Changing an antibody against a DUF4279 domain, one residue at a time

The surface this binder covers belongs to a DUF4279 domain-containing protein from Pseudomonadota. It is made of loops and the neighbouring parts of helices and strands, and it mixes hydrophobic side chains with acidic ones. The binder is an antibody Fv, with each chain numbered sequentially. Its residues are always marked heavy or light, and all others belong to the target. Every structure here is computed and every effect comes from comparing predicted interfaces, so nothing has been measured.

The target: MESYIELSVISSILCSDEIVNFLGMPADKNWNTGDKIENTIMVEKESGWLIKSKKIKNVELDIQINSIINRIKGIEYKFKEISTLNETDVQLSAVIYYEEEPPLFFKKEIITWLSEIGASVDIDLYAI

The starting design: VH: EVQLLESGGGLVQPGGSLRLSCAASGFTVSDYAMNWVRQAPGKGLEWVSSISSSKNNTYYADSVKGRFTISRDNSKNTLYLQMNSLRAEDTAVYYCAGERGREGMSVWGQGTTVTVSS VL: DIQMTQSPSSLSASVGDRVTITCRSSQRILKMLNWYQQKPGKAPKLLIFVASSLHSGVPSRFRGSGSETDFTLTISGLQPEDSATYYCQQSFYPPTTFGGGTKVEIK

Computed backbone of the complex, before any changes:
């Protein structure tokens, strides 16, 4: 099993520079509405800002999530604020490549932190 | 050509119900944040309700919460407003309007009239 | 909810005049403010979005400016067809809210 965690802010009304300025934090990856989606003829319908953990084998999901927690320590309230704007969302994504179904477990502290930053959770599972 | 067409307005007694429809042509309603905006006779514009473009988050003015329900049917490219427990102060022309991204409400219908009277 | 205060509520001006309409929000909204024009018996039309961007097909005599809490719509060289009611609307915080409107009449 290999996995990584992404924390993203997706917006129809803010561009990526505005998200950066609002959060006071640069992205690992960003894009704007209208940008071409690589290897397609499609374009991005929303702007985005994201940070991600390293892709790691055989590590519990909450350890990966804690690396993201540490990266935004002290600015959690800014994520909560931005999540309340029109057409703007904060999302935690877990991307997991597995051979056998992994256990998915979120400790109470992680759930509390997700609520504090106004985040939803998305899980992408890929059998290999 | 981009168009919105409202229907379902009419005369109704207080406490009654109506369902407004807004049919879209020339664009896909799921690509837009869709809004209902009303205007009472001789008054300004009042936002009533919205449904977000990608998440189906719904929002309501305090004056209509618990009485009105916004929805859309993407297979019919149509926005709806279910209005229950109607009051005289709900009397207005009801517009639907589409907003894509940060471009404002760029698409408007011509409105449908709702009259709540004994 | 964000309160949007427009002033004046009405004005009367001559063809060729410059008119200025102001809109103030109760909280900072960056530049997420739109302006609409409405003529009697018609649906509103978008004029300006994101404080200063002119919507397609809108004459260049319309100009929007401002940010944060204070916004202005200016019409330079007023024309007879500009007789209408003008509304501002903030799109930053849900729920979106309109100003009370400004009626512009031609003398």
């Amino acid at each position: 099993m290999e996995s990584y965690i992404e924390l993203s802010v997706i917006s129809s009304i803010l561009c990526s520079d505005e998200i950066v300025n609002f959060l006071g934090m640069p992205a690992d990856k960003n894009w704007n509405t209208g940008d071409k989606i690589e290897n397609t003829i499609m374009v991005e319908k929303e702007s985005g800002w994201l940070i991600k953990s390293k892709k790691i084998k055989n590590v519990e999901l909450d350890i990966q999530i804690n690396s993201i927690i540490n990266r935004i320590k002290g600015i959690e309230y800014k994520f909560k604020e931005i999540s309340t704007l029109n057409e703007t969302d904060v999302q935690l994504s877990a991307v997991i490549y597995y051979e056998e179904e992994p256990p998915l477990f979120f400790k109470k502290e992680i759930i509390t932190w997700l609520s504090e930053i106004g985040a939803s959770v998305d899980i992408d599972l890929y059998a290999i | 050509e981009v168009q919105l067409l409202e229907s379902g307005g009419g005369l109704v007694q207080p406490g009654g119900s109506l369902r407004l429809s807004c049919a879209a042509s020339g664009f896909t309603v799921s690509d837009y944040a869709m809004n209902w905006v009303r205007q009472a006779p001789g008054k300004g514009l009042e936002w009533v309700s919205s449904i977000s473009s990608s998440k189906n988050n719904t929002y309501y003015a305090d004056s209509v919460k618990g009485r009105f329900t916004i929805s859309r049917d993407n297979s019919k490219n149509t926005l709806y407003l279910q209005m229950n427990s109607l009051r005289a102060e709900d009397t207005a022309v009801y517009y639907c309007a589409g907003e894509r991204g940060r471009e404002g409400m760029s698409v408007w219908g011509q409105g449908t009239t709702v009259t709540v009277s004994s | 909810d964000i309160q949007m205060t427009q002033s004046p509520s009405s004005l009367s001006a001559s063809v060729g005049d410059r008119v200025t309409i102001t809109c103030r929000s109760s909280q900072r909204i960056l530049k997420m403010l739109n302006w609409y024009q409405q003529k009697p018996g018609k649906a509103p039309k978008l004029l300006i979005f994101v404080a200063s961007s002119l919507h397609s097909g809108v004459p260049s005599r319309f100009r929007g400016s401002g940010s944060e809490t204070d916004f202005t719509l200016t019409i330079s060289g007023l024309q007879p067809e500009d007789s209408a009611t003008y509304y501002c609307q903030q799109s930053f915080y849900p729920p979106t809210t309109f100003g009370g409107g400004t009626k512009v009449e031609i003398k």

Each candidate makes one change to the working design, the best so far, and is compared with it.

Q: Heavy Arg102, in CDR-H3, lies against the target's Ile13 and forms a salt bridge with Glu18. Is heavy R102N predicted to be a stronger binder?

A: No, it is predicted to be much weaker, and the complex cannot be placed with confidence. Arginine offers a long stem for isoleucine and a positive tip for glutamate. Short, neutral asparagine probably fails at both jobs.

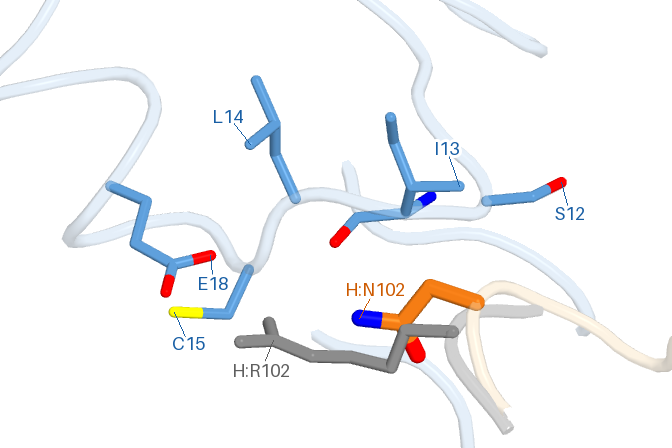
Heavy R102N laid onto the earlier design's pose near Ile13 and Glu18, with the old side chain gray, the new one orange and target residues blue. In every panel, a dashed line is a polar contact in that particular model; the description keeps to bonds found in a majority of the models.

Q: Light Phe92, in CDR-L3, rests against the target's Leu85 and shares a backbone-to-backbone hydrogen bond with Asn86. Does light F92E show enhanced predicted affinity?

A: No, it is greatly diminished, and no reliable pose emerges. Glutamate has the same backbone groups, so the likelier trouble is a charge sitting where a hydrophobic ring meets leucine.

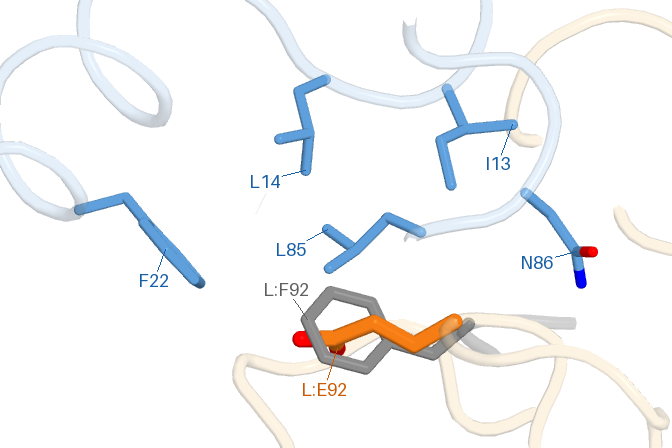
Light F92E with the target's Leu14, Phe22, Leu85 and Asn86.

Q: Light F92W puts a larger aromatic in place of that same phenylalanine against Leu85. Is it expected to enhance affinity, reduce it or leave it alone?

A: It is expected to reduce affinity, though less severely than glutamate. The pose is again uncertain. Taken together, the two candidates suggest that this spot selects for shape as well as hydrophobicity, and that tryptophan is too bulky.

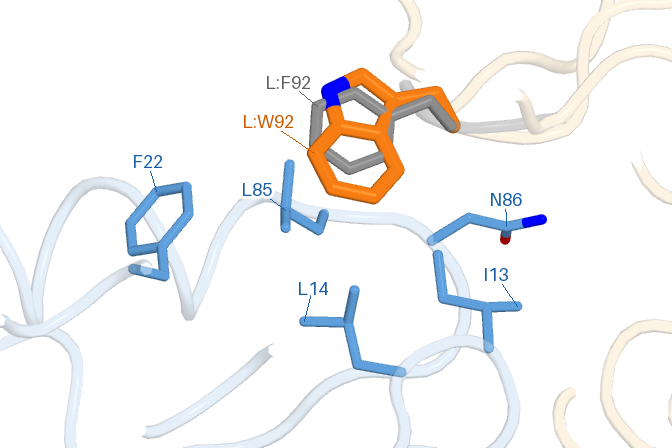
Light F92W with the target's Leu14, Phe22, Leu85 and Asn86.

Q: Light Pro94, also in CDR-L3, touches the target's Leu85 and Asn86. Is light P94A a stronger binder in the prediction?

A: No, it comes out weaker, without a trustworthy pose. Proline both supplies a contact surface and restricts the backbone, so alanine may loosen the loop that presents light Phe92.

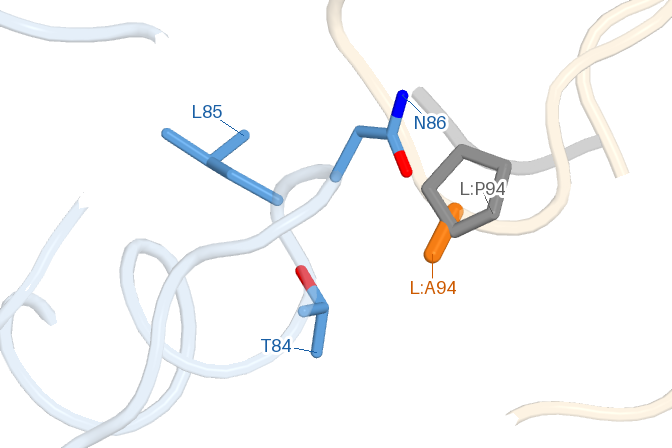
Light P94A beside the target's Thr84, Leu85 and Asn86.

Q: Between those positions, light Tyr93 leans on the target's Leu85. Does light Y93E enhance computed affinity over the working design?

A: No, computed affinity falls sharply, and how the two proteins meet is left unresolved. One plausible cause is the negative charge, brought to a target loop that already carries Glu87.

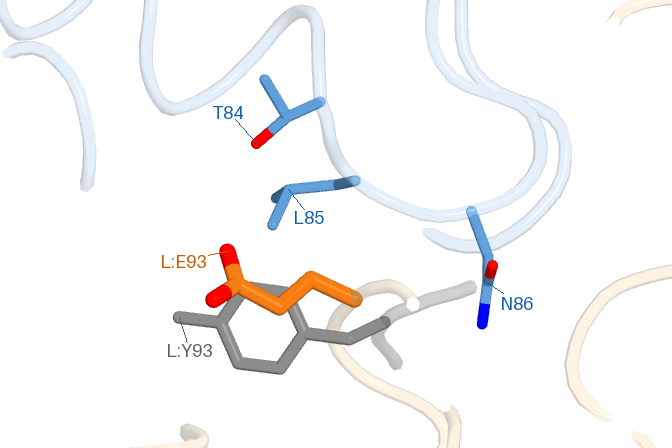
Light Y93E beside the target's Thr84, Leu85 and Asn86.

Q: Heavy Ser54, in CDR-H2, hydrogen-bonds to the target's Glu46. How should we classify heavy S54D: predicted to enhance affinity, to reduce it, or to be neutral?

A: It is predicted to reduce affinity greatly, and there is no dependable structure to inspect. Serine can donate a hydrogen bond to a carboxylate, whereas charged aspartate cannot and would probably repel it.

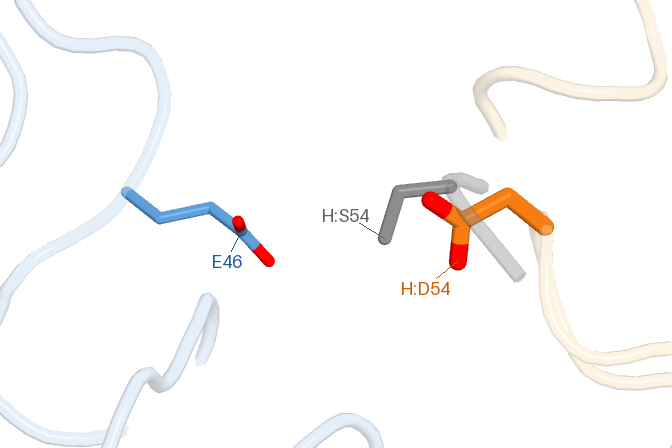
Heavy S54D with the target's Glu46.

Q: Heavy Ala33, in CDR-H1, only grazes the target's Glu87. Is heavy A33K modelled as a stronger binder?

A: No, it is modelled to bind about as well, so alanine stays. The lysine does lie along Glu87 and form a salt bridge with it. Perhaps the cost of taking water from both charges and pinning a flexible side chain cancels the gain.

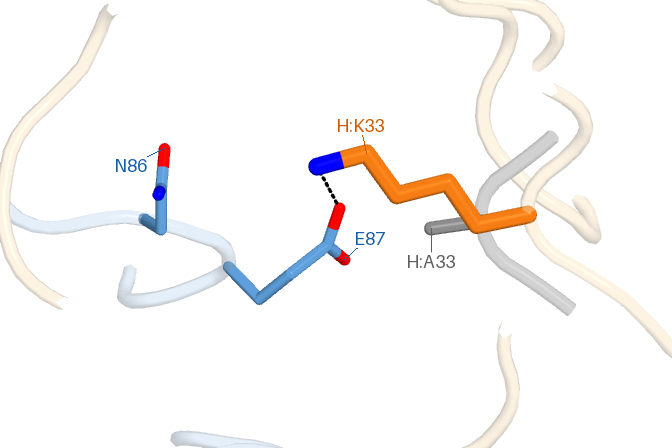
Heavy A33K with the target's Asn86 and Glu87.

Q: Light Leu30, in CDR-L1, makes slight contact with the target's Leu14. Does light L30F show enhanced affinity in the prediction?

A: No, predicted affinity is much diminished, and the binder finds no convincing placement. So faint an original contact hardly explains this, though a rigid ring may crowd the nearby target helix.

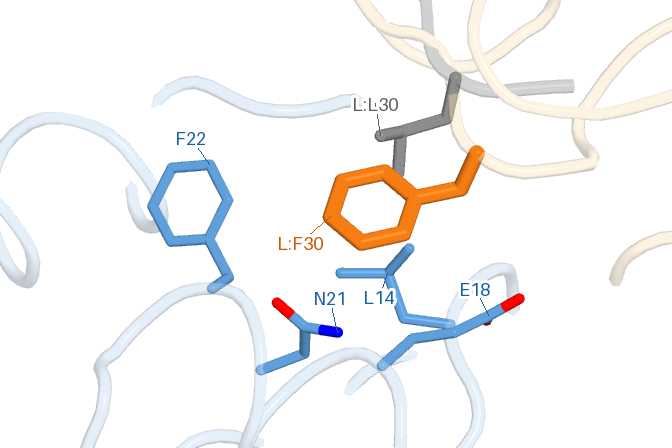
Light L30F with the target's Leu14, Glu18, Asn21 and Phe22.

Q: Light Ser91, in CDR-L3, hydrogen-bonds through its backbone to the target's Asn86. Is light S91G expected to be affinity-enhancing, affinity-reducing or affinity-neutral?

A: It is expected to be neutral, and the working design keeps serine. Glycine makes the same backbone bond, which suggests that the serine side chain contributes little.

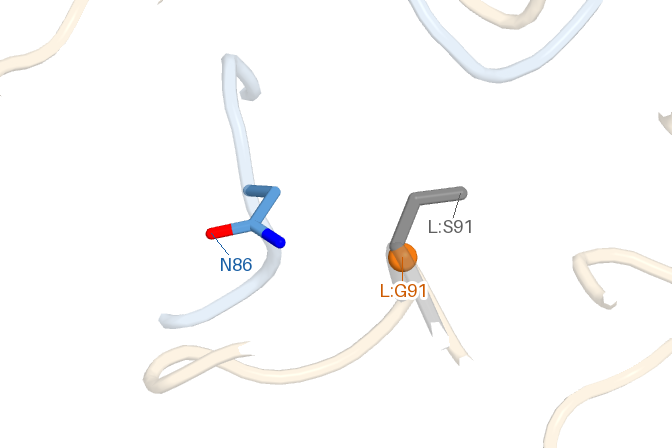
Light S91G with the target's Asn86.

Q: Heavy Asn57, in CDR-H2, just brushes the target's Asp89. Is heavy N57R predicted to bind more strongly?

A: Yes, it is predicted to be stronger, and it becomes the working design. Arginine forms a salt bridge with Asp89, on a target strand. Its reach and positive charge probably turn a marginal contact into a useful one.

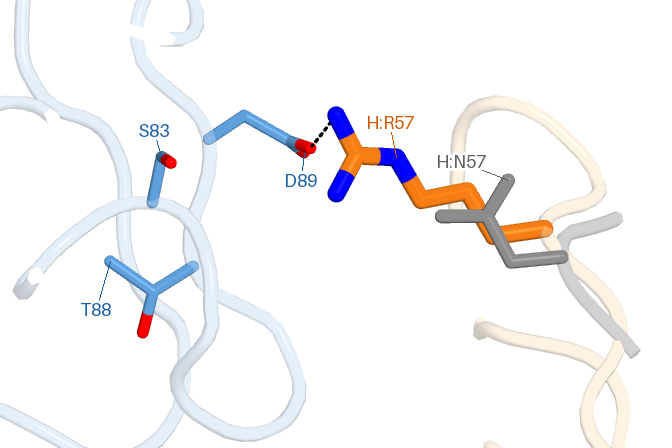
Heavy N57R with the target's Ser83, Thr88 and Asp89.

Q: We return to light Tyr93 and its contact with the target's Leu85. Does light Y93K show enhanced computed affinity over the working design?

A: Yes, computed affinity is enhanced, and this change joins heavy N57R. Lysine still lies against Leu85, although light Pro94 loses its own contact with that leucine. The aromatic ring is evidently dispensable. Set beside glutamate, the result suggests that a hydrocarbon stem satisfies Leu85 while a positive tip suits this acidic surface, even though no new salt bridge appears.

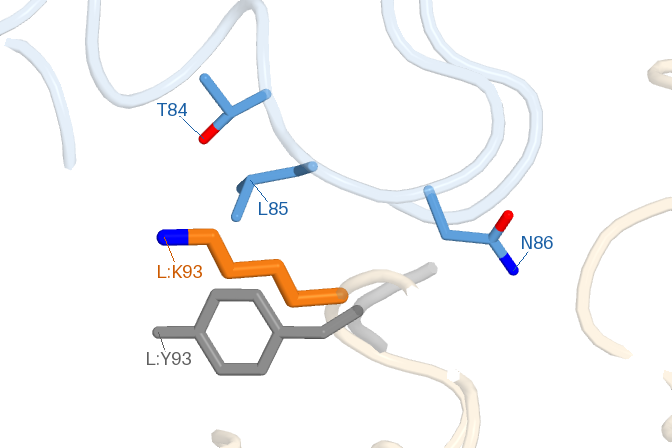
Light Y93K beside the target's Thr84, Leu85 and Asn86.

Q: Next door, light Pro94 now rests against the target's Asn86. Would you class light P94K as predicted to enhance affinity, reduce it or make no difference?

A: It is predicted to reduce affinity by a wide margin. Lysine keeps the Asn86 contact, and elsewhere heavy Arg57 settles against Asp89 while heavy Ser53 loses a hydrogen bond to Glu87. These small shifts do not clearly account for so large a drop. Since alanine also fares badly here, the likely common cause is losing proline's hold on the loop's shape.

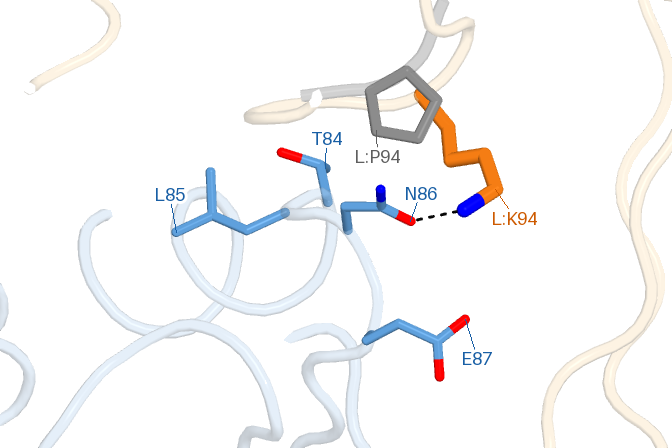
Light P94K beside the target's Thr84, Leu85, Asn86 and Glu87.

Q: Heavy Ala33 still has only a glancing contact with the target's Glu87. Is heavy A33E a stronger binder by prediction?

A: No, it is predicted to bind about as well, and alanine again stays. Glutamate hydrogen-bonds to Asn86 but also presses against Glu87, bringing like charges close, and these effects may offset each other. With neither charge making a difference, the position looks tolerant.

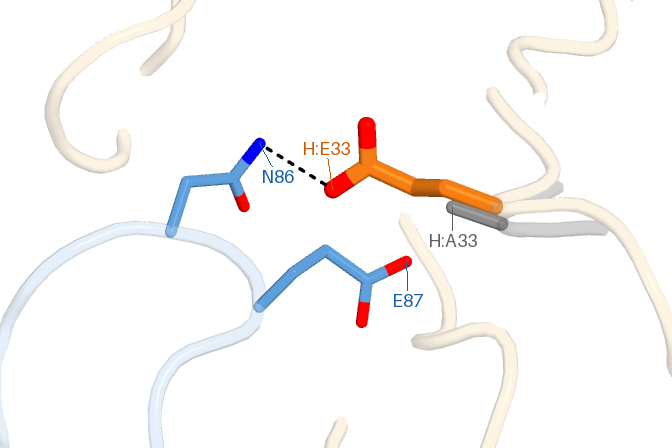
Heavy A33E with the target's Asn86 and Glu87.

Q: Light Met32, in CDR-L1, skims the target's Ile13, Leu14 and Glu18. Does light M32I enhance modelled affinity over the working design?

A: Yes, modelled affinity is enhanced, and the change is carried forward. Isoleucine keeps only a faint touch on Ile13, so the contacts do not explain the gain. A shorter, less flexible side chain may let its neighbours settle better, but that is conjecture.

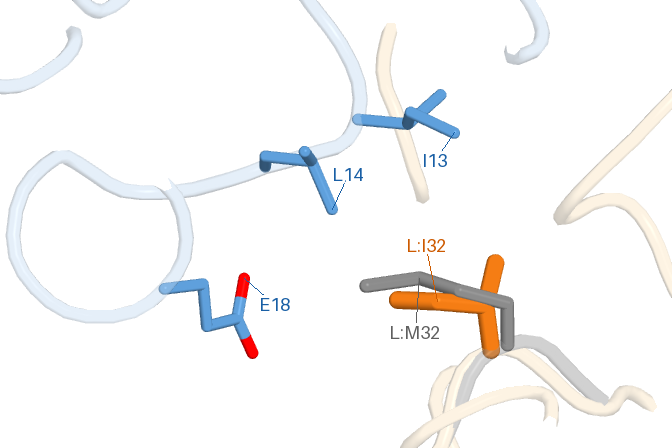
Light M32I with the target's Ile13, Leu14 and Glu18.

Q: Heavy Ser53, in CDR-H2, hydrogen-bonds to the target's Glu87 through both backbone and side chain. Is heavy S53A expected to raise affinity, lower it or be neutral?

A: It is expected to be neutral, so serine is retained. Alanine gives up the hydrogen bonding and is left scarcely in contact with Glu87. Those bonds apparently add little, perhaps because water can replace them.

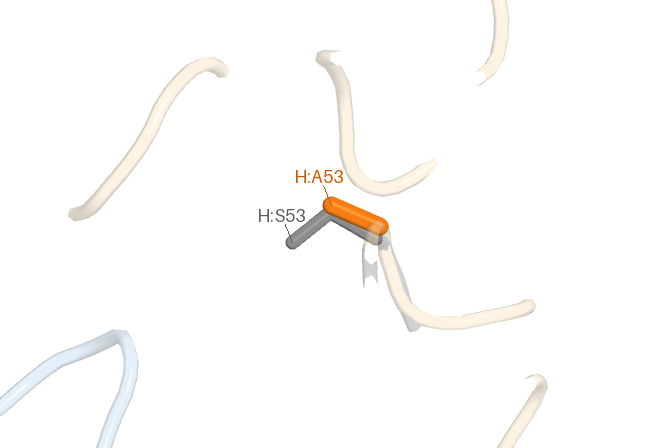
Heavy S53A, with the old binder laid onto the new pose and no target residue close enough to be drawn.

The best design overall carries heavy N57R and light M32I/Y93K. It is predicted to bind far better than the start, although its modelled interface is only moderately confident.

Its sequence: VH: EVQLLESGGGLVQPGGSLRLSCAASGFTVSDYAMNWVRQAPGKGLEWVSSISSSKNRTYYADSVKGRFTISRDNSKNTLYLQMNSLRAEDTAVYYCAGERGREGMSVWGQGTTVTVSS VL: DIQMTQSPSSLSASVGDRVTITCRSSQRILKILNWYQQKPGKAPKLLIFVASSLHSGVPSRFRGSGSETDFTLTISGLQPEDSATYYCQQSFKPPTTFGGGTKVEIK

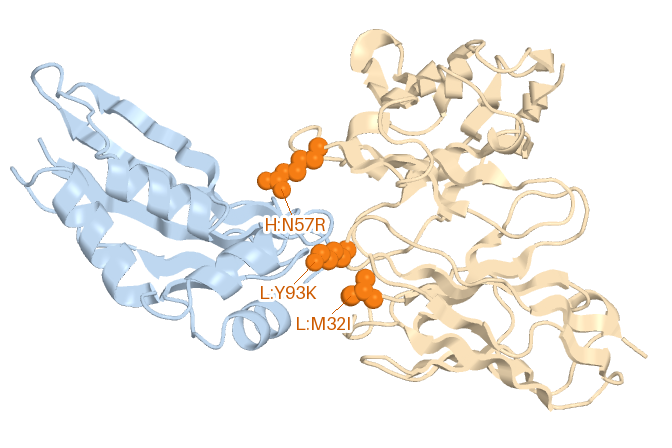
The whole final complex, with the target pale blue, the binder pale orange and the side chains that differ from the start as orange spheres.

What, then, does this target want? At its Leu85 and Asn86, the predictions favor a CDR-L3 of well-kept shape. Light 91 and 92 supply backbone hydrogen bonds, phenylalanine at light 92 and lysine at light 93 cover the leucine, and proline at light 94 meets the asparagine.

On either side, they favor long, positive side chains facing the target's acids: arginine at heavy 102 for Glu18 and Ile13, and arginine at heavy 57 for Asp89, which heavy Lys55 also touches. In CDR-L1 they favor aliphatic residues, with isoleucine at light 32 and leucine at light 30, which lies against Glu18 in the final model.

The predictions argue against acids at heavy 54, light 92 and light 93, against larger rings at light 30 and 92, and against replacing heavy Arg102 or light Pro94. They are largely indifferent to gaining or losing contacts with the target's Glu87 from heavy 33 and 53, so a salt bridge or hydrogen bond in a model needs testing before it is credited.